# Fitting a minibinder to a sigma factor

The binder covers a largely helical surface of a sigma-70 family RNA polymerase sigma factor from Propioniciclava, where nonpolar side chains lie among charged ones. The 64-residue binder meets it mainly through its first and third helices. Every structure here is computed, and each change in binding is a model's assessment of a predicted interface rather than a measurement.

Target sequence, possibly a single domain: MHGQPPADASASLWDRAAEAHARWRAGDRLALDDLVRTLTPALWHTARSYGLSEDAAKDVLQNAWVRLVRDPGQVRDSQAVAGWLLTTTRRLAWASTRAREVPVEEVAPTAPDSSPTPEEAAIAGFEASRLWGAVNSLNARCQRLLRIVAFAERPDYAALSADTGMPVGSIGPTRRRCLDKLRLLLEGELA

Starting binder: MFSDDARFLGAIIESLGESMGLKEFLIEVQDFMREARRSGSMSSKELEEEMASRFMRNFRRSRR

Computed backbone of the complex, before any changes:
């Protein structure tokens, strides 16, 4: 057993993103498409958690990708590409919410969607946005750990230990501290 | 099937509910998720919103 784990397709989403980024930086033009496909669900989730419309979230994601492509040197370590893109997406999504406060009633009467009552849908949408905002305010280590667990089809602490470089005995306590931080963020928002 | 957004939200709030000992929330969510998967009648957005609403209701109660 050498530097790479045995080939059972157990590479984490983040490690697949790092591998695609490294290939792209080495000149493989098609690797950018792999990187985009790999990370778009997480980035989309991040942008939507700010309450952006689908169109606004799409614009945020496109802008985040343009920033990576325009200045590839901003991410020197391929293992950091997912964290950098999440942080960049969060900043752009926050900026998009501030622009949305212009007094233009673009979203007032909208096309019907199959929500419950308008009042119930508005409350549920606000709660979901607050929860996503809190999740995305966690530090990068916590966001990565929680997202790896959520996107792993069969979460296994031994595999996570090998994947993250964390001792297996520290993954549980670290995840718990990350969840405690999330709880405190939600308590602060309700104050 | 449910989107990545809905699956991630579900996993996070179940984990948070477990860490906080929100037994009633966890029972409600188990029953709700089983029915939503079986019926196939709920969109991913509706699932996200319902899970978030149920969690926040129980979360507020736990603060009191």
């Amino acid at each position: 057993m050498h530097g790479q784990p045995p080939a059972d397709a157990s590479a984490s989403l983040w490690d697949r993103a790092a591998e695609a980024h490294a290939r792209w930086r080495a000149g493989d033009r098609l690797a950018l498409d792999d990187l985009v496909r790999t990370l778009t669900p997480a980035l989309w989730h991040t942008a939507r958690s700010y309450g952006l419309s689908e169109d606004a979230a799409k614009d945020v994601l496109q802008n985040a990708w343009v920033r990576l492509v325009r200045d590839p040197g901003q991410v020197r370590d391929s293992q950091a590409v997912a964290g950098w893109l999440l942080t960049t997406t969060r900043r752009l999504a926050w900026a998009s919410t501030r622009a949305r406060e212009v007094p233009v009633e673009e979203v007032a009467p909208t096309a019907p969607d199959s929500s419950p009552t308008p009042e119930e849908a508005a409350i549920a949408g606000f709660e979901a946005s607050r929860l996503w905002g809190a999740v995305n305010s966690l530090n990068a280590r916590c966001q990565r750990l929680l997202r790896i667990v959520a996107f792993a089809e069969r979460p296994d602490y031994a595999a996570l230990s090998a994947d993250t470089g964390m001792p297996v005995g520290s993954i549980g306590p670290t995840r718990r501290r990350c969840l405690d931080k999330l709880r405190l963020l939600l308590e602060g928002e309700l104050a | 099937m449910f989107s990545d957004d809905a699956r991630f939200l579900g996993a996070i709030i179940e984990s948070l509910g477990e860490s906080m000992g929100l037994k009633e929330f966890l029972i409600e969510v188990q029953d709700f998720m089983r029915e939503a998967r079986r019926s196939g009648s709920m969109s991913s957005k509706e699932l996200e919103e319902e899970m978030a609403s149920r969690f926040m209701r129980n979360f507020r109660r736990s603060r009191r």

Each candidate is compared with the template, the best design so far, and its replacements are kept only if it becomes the new template. All replacements are in the binder.

## L9W/F59Y

Q: What does L9W/F59Y do to the starting design?

A: Computed binding goes down, and the model cannot place the candidate reliably. In the template, L9 on helix 1 rests against target W132, while F59 on helix 3 covers target L186, E187 and L190. The larger indole or the added hydroxyl may fit poorly.

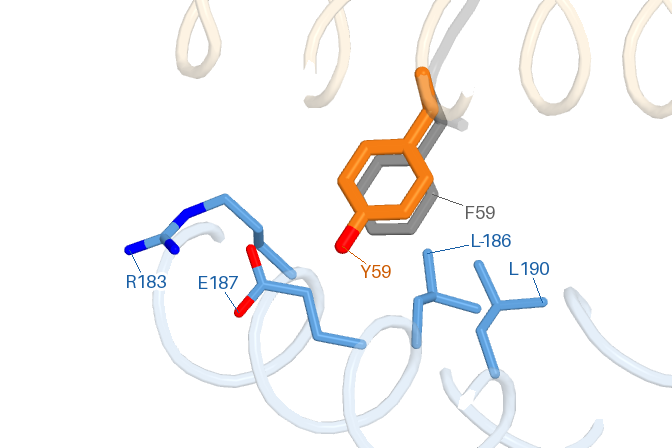
F59Y on the template's pose, with the old side chain gray, the new one orange and target R183, L186, E187 and L190 blue. Each close-up shows one of several predicted models, with close polar atoms joined by dashes; the text goes by what most predictions agree on, which may be fewer bonds.

## D5E/E49G/M56E

Q: How does D5E/E49G/M56E compare?

A: Predicted affinity falls sharply, with no dependable placement. Binder D5 only grazes the target, but on helix 3, E49 meets target A124 and G125, and M56 meets target E127 and L190. Glycine may loosen the helix, and a glutamate at 56 could repel E127.

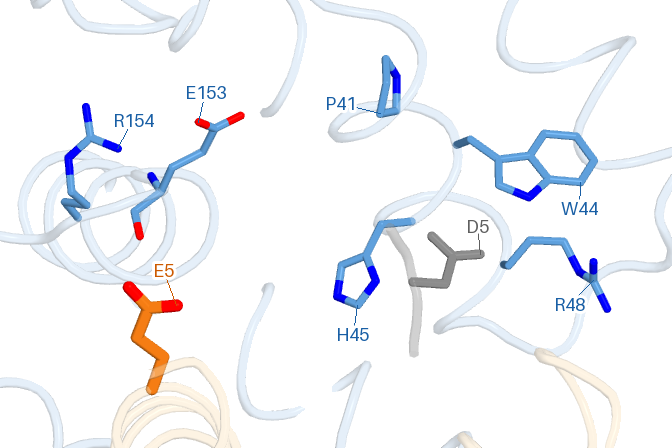
D5E on the template's pose, near target W44, H45 and R48.

## D4T/F8K

Q: What follows from D4T/F8K?

A: The predicted effect is strongly negative, and the binding mode becomes uncertain. Binder D4 lies against target F151, and F8 sits among target W132, V135, L146, R147 and A150. Lysine probably suffers from bringing a charge into this mostly nonpolar pocket, beside an arginine.

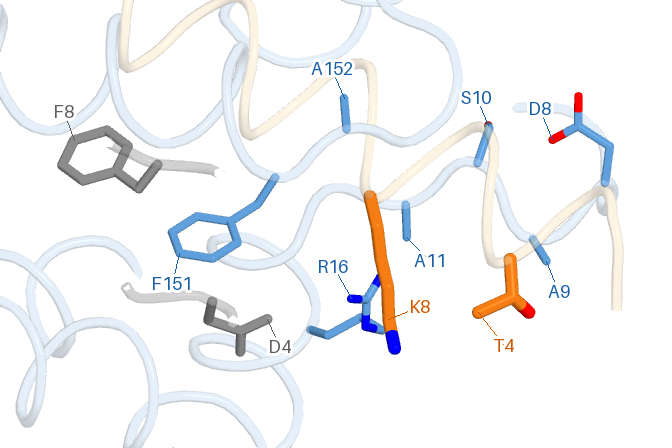
F8K and D4T on the template's pose, with target F151 and A152.

## F8I/S19H

Q: How does F8I/S19H fare?

A: Predicted affinity rises, and this candidate becomes the template. The smaller I8 keeps target W132 and R147, gives up V135, L146 and A150, and reaches F151. H19 meets target R176 and L179, where serine had no lasting contact. The binder resettles, bringing its I12 to target V135 and its L9 and E48 to A128. Either replacement could drive the gain.

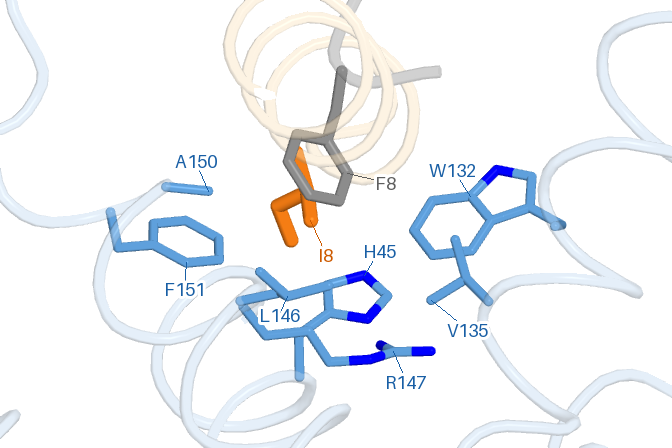
F8I among target W132, V135, L146, R147, A150 and F151.

## D4T/R7K

Q: Does D4T/R7K change the prediction?

A: Computed binding stays about level, so the template stands. T4 touches target F151 as aspartate did, and neither residue at binder position 7 engages the target steadily. The binder moves, and its E48 leaves target A128. Tolerance of D4T here points to F8K as the cause of the earlier loss.

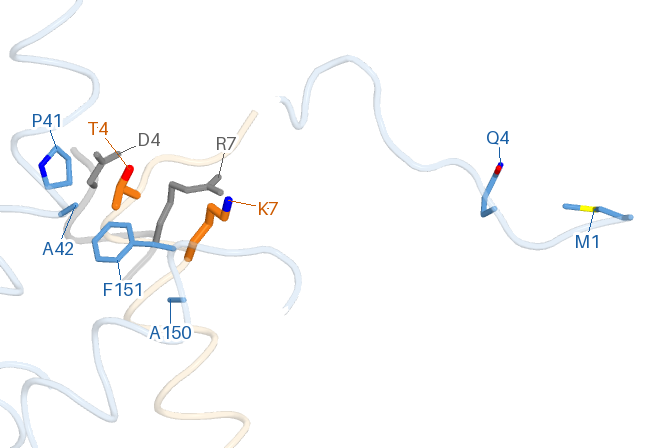
D4T and R7K, with target P41, A42, A150 and F151.

## I8Y/H19N

Q: What is the effect of I8Y/H19N?

A: It is expected to reduce affinity greatly, and no trustworthy arrangement emerges. Tyrosine adds bulk and a hydroxyl where I8 meets target W132, R147 and F151. Asparagine may cover target R176 and L179 less well than the histidine ring.

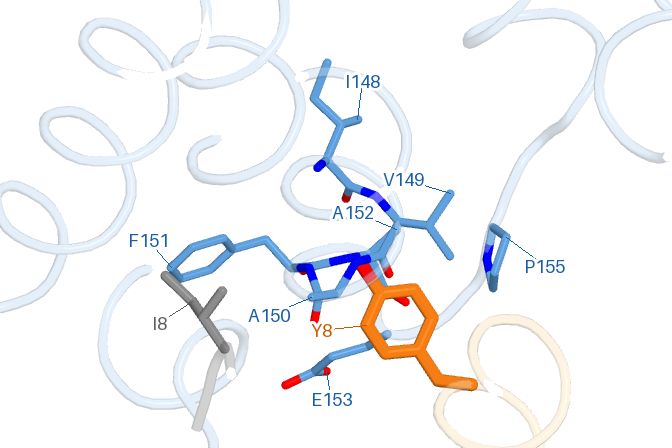
I8Y on the template's pose, near target V149, A150 and F151.

## E14L/E48V

Q: Where does E14L/E48V leave the design?

A: Predicted affinity is essentially unchanged, and the template stays. Binder position 14 has no steady partner as either residue. On helix 3, V48 loses the glutamate's contact with target A128 as the binder shifts, suggesting that this contact contributes little.

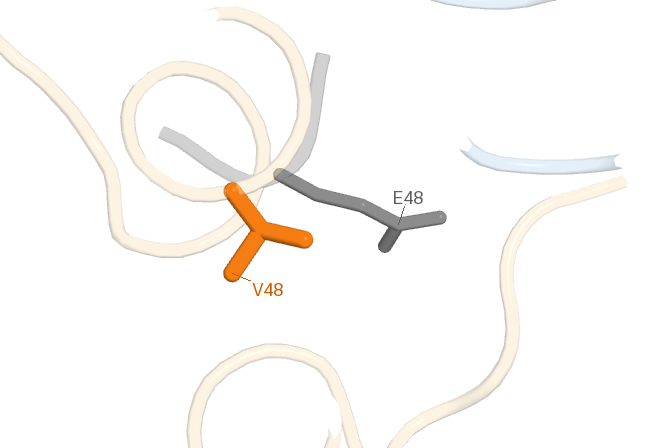
E48V, with the old binder laid onto the new pose and no target residue close enough to draw.

## A52R/R60H

Q: How does A52R/R60H rank?

A: It is far inferior by the score and cannot be positioned with confidence. Binder A52 fits against target E127 and A128, where arginine may lack room. Binder R60 forms a salt bridge with target E127, despite the nearby positive R130, and the shorter, mostly neutral histidine is unlikely to preserve it.

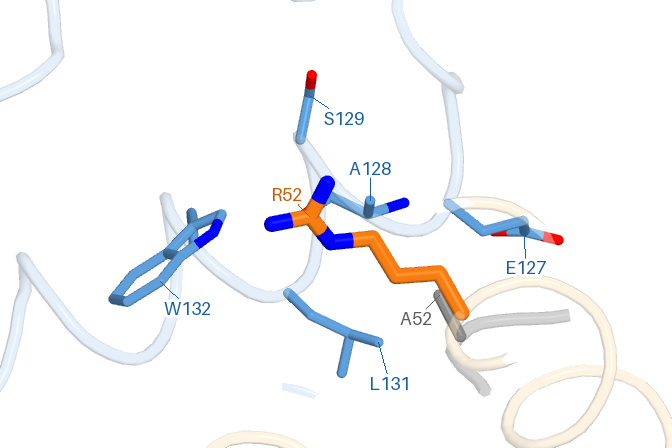
A52R on the template's pose, near target E127, A128, L131 and W132.

## D4M/A52N

Q: What happens with D4M/A52N?

A: Computed binding drops steeply, leaving the placement in doubt. Methionine alters the contact with target F151, and asparagine enlarges the side chain facing target E127 and A128. Both larger residues at binder position 52 accompany heavy losses, which suggests a tight space, though neither is tested alone.

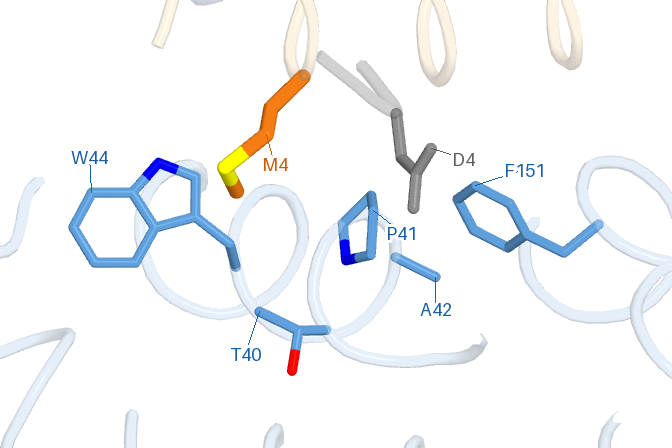
D4M, near target P41, A42, W44 and F151.

## A11N/S15M/R63M

Q: What comes of A11N/S15M/R63M?

A: The predicted effect is positive, making this the new template. N11 stays against target A150 and adds a hydrogen bond to its backbone. M15 gives up serine's hydrogen bond to target R175 but spans V149, A150, R175 and L179, plausibly burying more nonpolar surface. M63 retains target E187 and L190, and a shift brings binder M56 to target R130. The contributions cannot be separated.

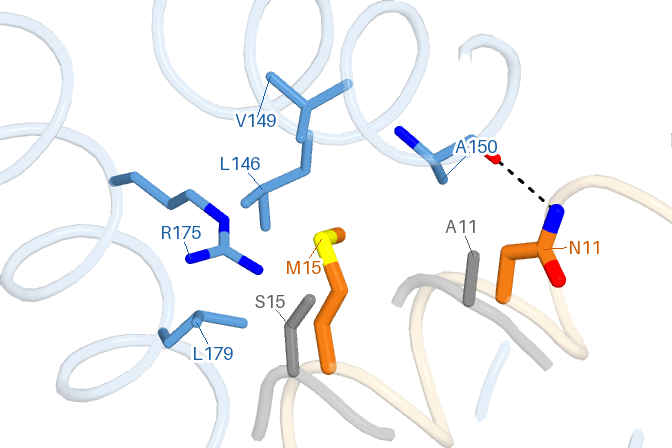
S15M and A11N, with target L146, V149, A150, R175 and L179.

## F2H/E48A

Q: Does F2H/E48A make a difference?

A: The score shows little change, and neither replacement is kept. H2, in the binder's opening loop, loses phenylalanine's contact with target W44. A48 loses the glutamate's contact with target A128 and its hydrogen bond to W132. These interactions appear dispensable.

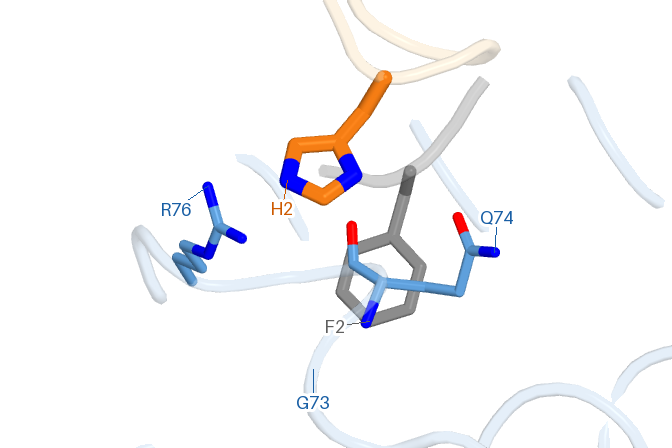
F2H, with the old binder laid onto the new pose, near target G73, Q74 and R76.

## F2M/I13V/E49D

Q: How does F2M/I13V/E49D perform?

A: Predicted affinity holds roughly steady, as does the template. M2 trades target W44 for a glancing touch on P41, and V13 still reaches target L131. D49 leaves target G125 and just brushes A128. Shortening the side chains at 13 and 49 seems tolerable.

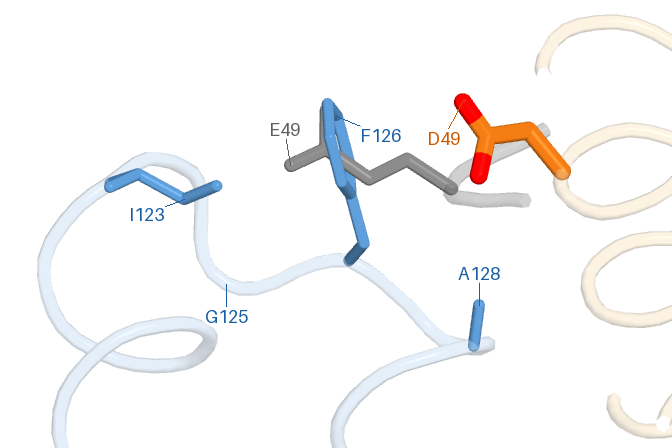
E49D, beside target I123, G125, F126 and A128.

## S53T/R60P

Q: What does S53T/R60P do?

A: Predicted affinity falls a long way. T53, like serine, only skims the target around E127. P60 loses the salt bridge to that residue and probably distorts helix 3, since proline lacks a backbone hydrogen-bond donor. The binder moves, its L9 and E48 leaving target A128 and its I12 leaving L146.

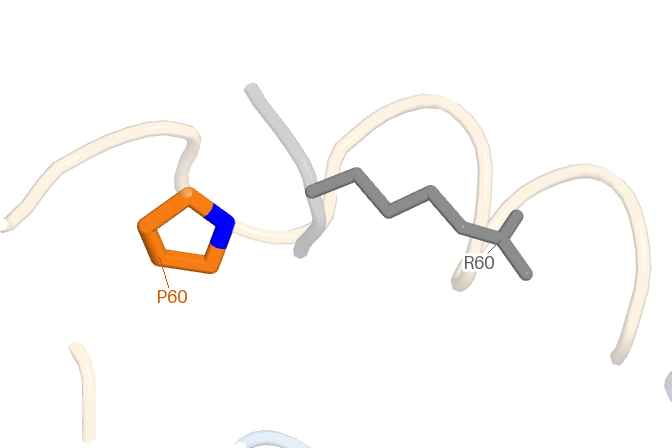
R60P, with the old binder laid onto the new pose and no target residue within drawing range.

## I8F/K45R/S53R

Q: How does I8F/K45R/S53R measure up?

A: This candidate is inferior by the score. In a shifted pose, F8 keeps isoleucine's contacts with target W132, R147, A150 and F151 but loses H45. Binder R45 finds no steady partner, and R53 hardly reaches target A124 and E127. A preference for isoleucine would fit the F8I/S19H result, but these contacts do not settle the cause.

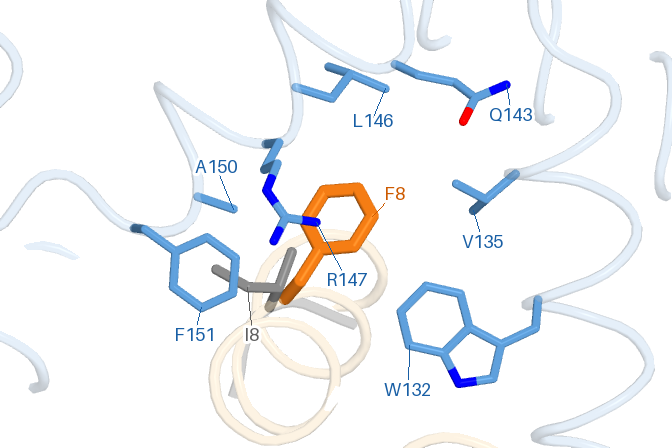
I8F, with the old binder laid onto the new pose, among target W132, R147, A150 and F151.

## F55M/R60Q

Q: What is predicted for F55M/R60Q?

A: Computed binding goes down markedly, and the model finds no convincing pose. Flexible methionine replaces the ring lying against target L131 and L186, while neutral glutamine cannot form the salt bridge to target E127. Either could undermine helix 3's hold.

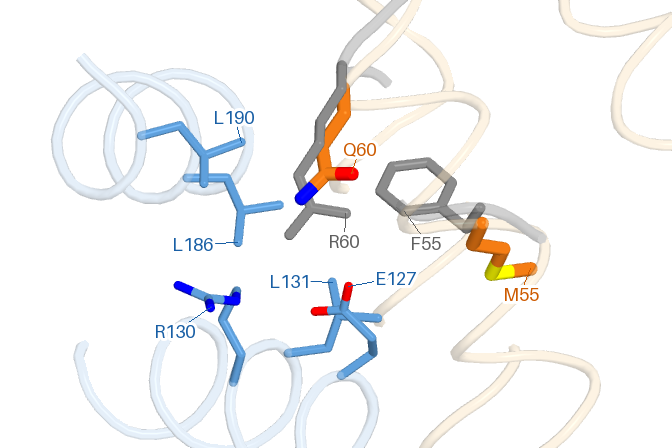
R60Q and F55M on the template's pose, with target E127, R130, L131, L186 and L190.

## G10I/M56L

Q: How does G10I/M56L turn out?

A: It is expected to enhance affinity and becomes the template. I10 has no steady target contact, but replacing glycine may stabilize helix 1. L56 keeps target E127 and L131 while releasing R130 and L190. Binder D4 now meets target F151, and binder E49 settles against target E127, hydrogen-bonding to its backbone. The benefit may therefore be indirect, from either replacement.

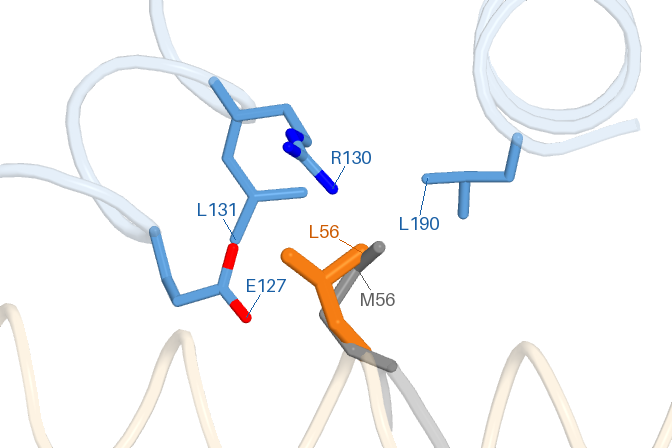
M56L, with target E127, R130, L131 and L190.

## D5Q/F59H/R60I

Q: What results from D5Q/F59H/R60I?

A: The predicted effect is heavily negative. Q5 gains a firmer contact with target W132, but H59 only grazes E187, where phenylalanine covered R183, L186, E187 and L190. I60 loses both the salt bridge to target E127 and contact with L190. Binder E48 and E49 also slip from target A128 and E127, suggesting that helix 3 has loosened.

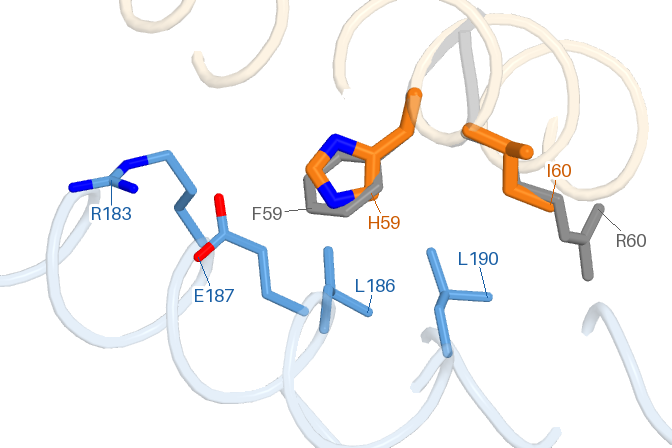
F59H and R60I, with the old binder laid onto the new pose, near target R183, L186, E187 and L190.

## The resulting design

The best design carries F8I/G10I/A11N/S15M/S19H/M56L/R63M. It is far superior to the start by the score, and its interface is predicted with confidence.

Final binder: MFSDDARILINIIEMLGEHMGLKEFLIEVQDFMREARRSGSMSSKELEEEMASRFLRNFRRSMR

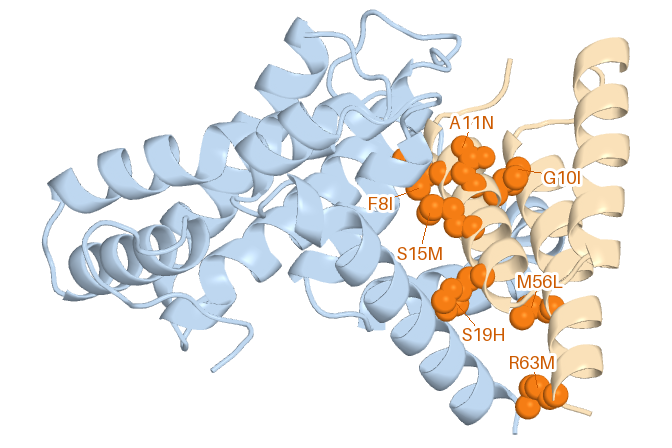
The final complex, with the target pale blue, the binder pale orange and side chains that differ from the start as orange spheres.

## What this target wants

On binder helix 1, the predictions favor isoleucine at 8 against target W132, R147 and F151, asparagine at 11 bonding to the A150 backbone, methionine at 15 across V149 and L179, and histidine at 19 beside R176 and D180. Aliphatic residues at 9, 12, 13 and 16 cover target L131, W132, V135, L146 and L182.

On helix 3, they favor a small residue at 52, phenylalanines at 55 and 59 against target L131 and L186 respectively, leucine at 56, and arginine at 60 paired with target E127. Every candidate lacking that arginine fares far worse in the model.

Binder positions 2, 7, 14 and 48 appear forgiving. The predictions argue against lysine or tyrosine at 8, bulk at 9 or 52, glycine at 49, an acid at 56 and polar rings at 59. Because replacements always come in groups, each of these preferences remains an inference.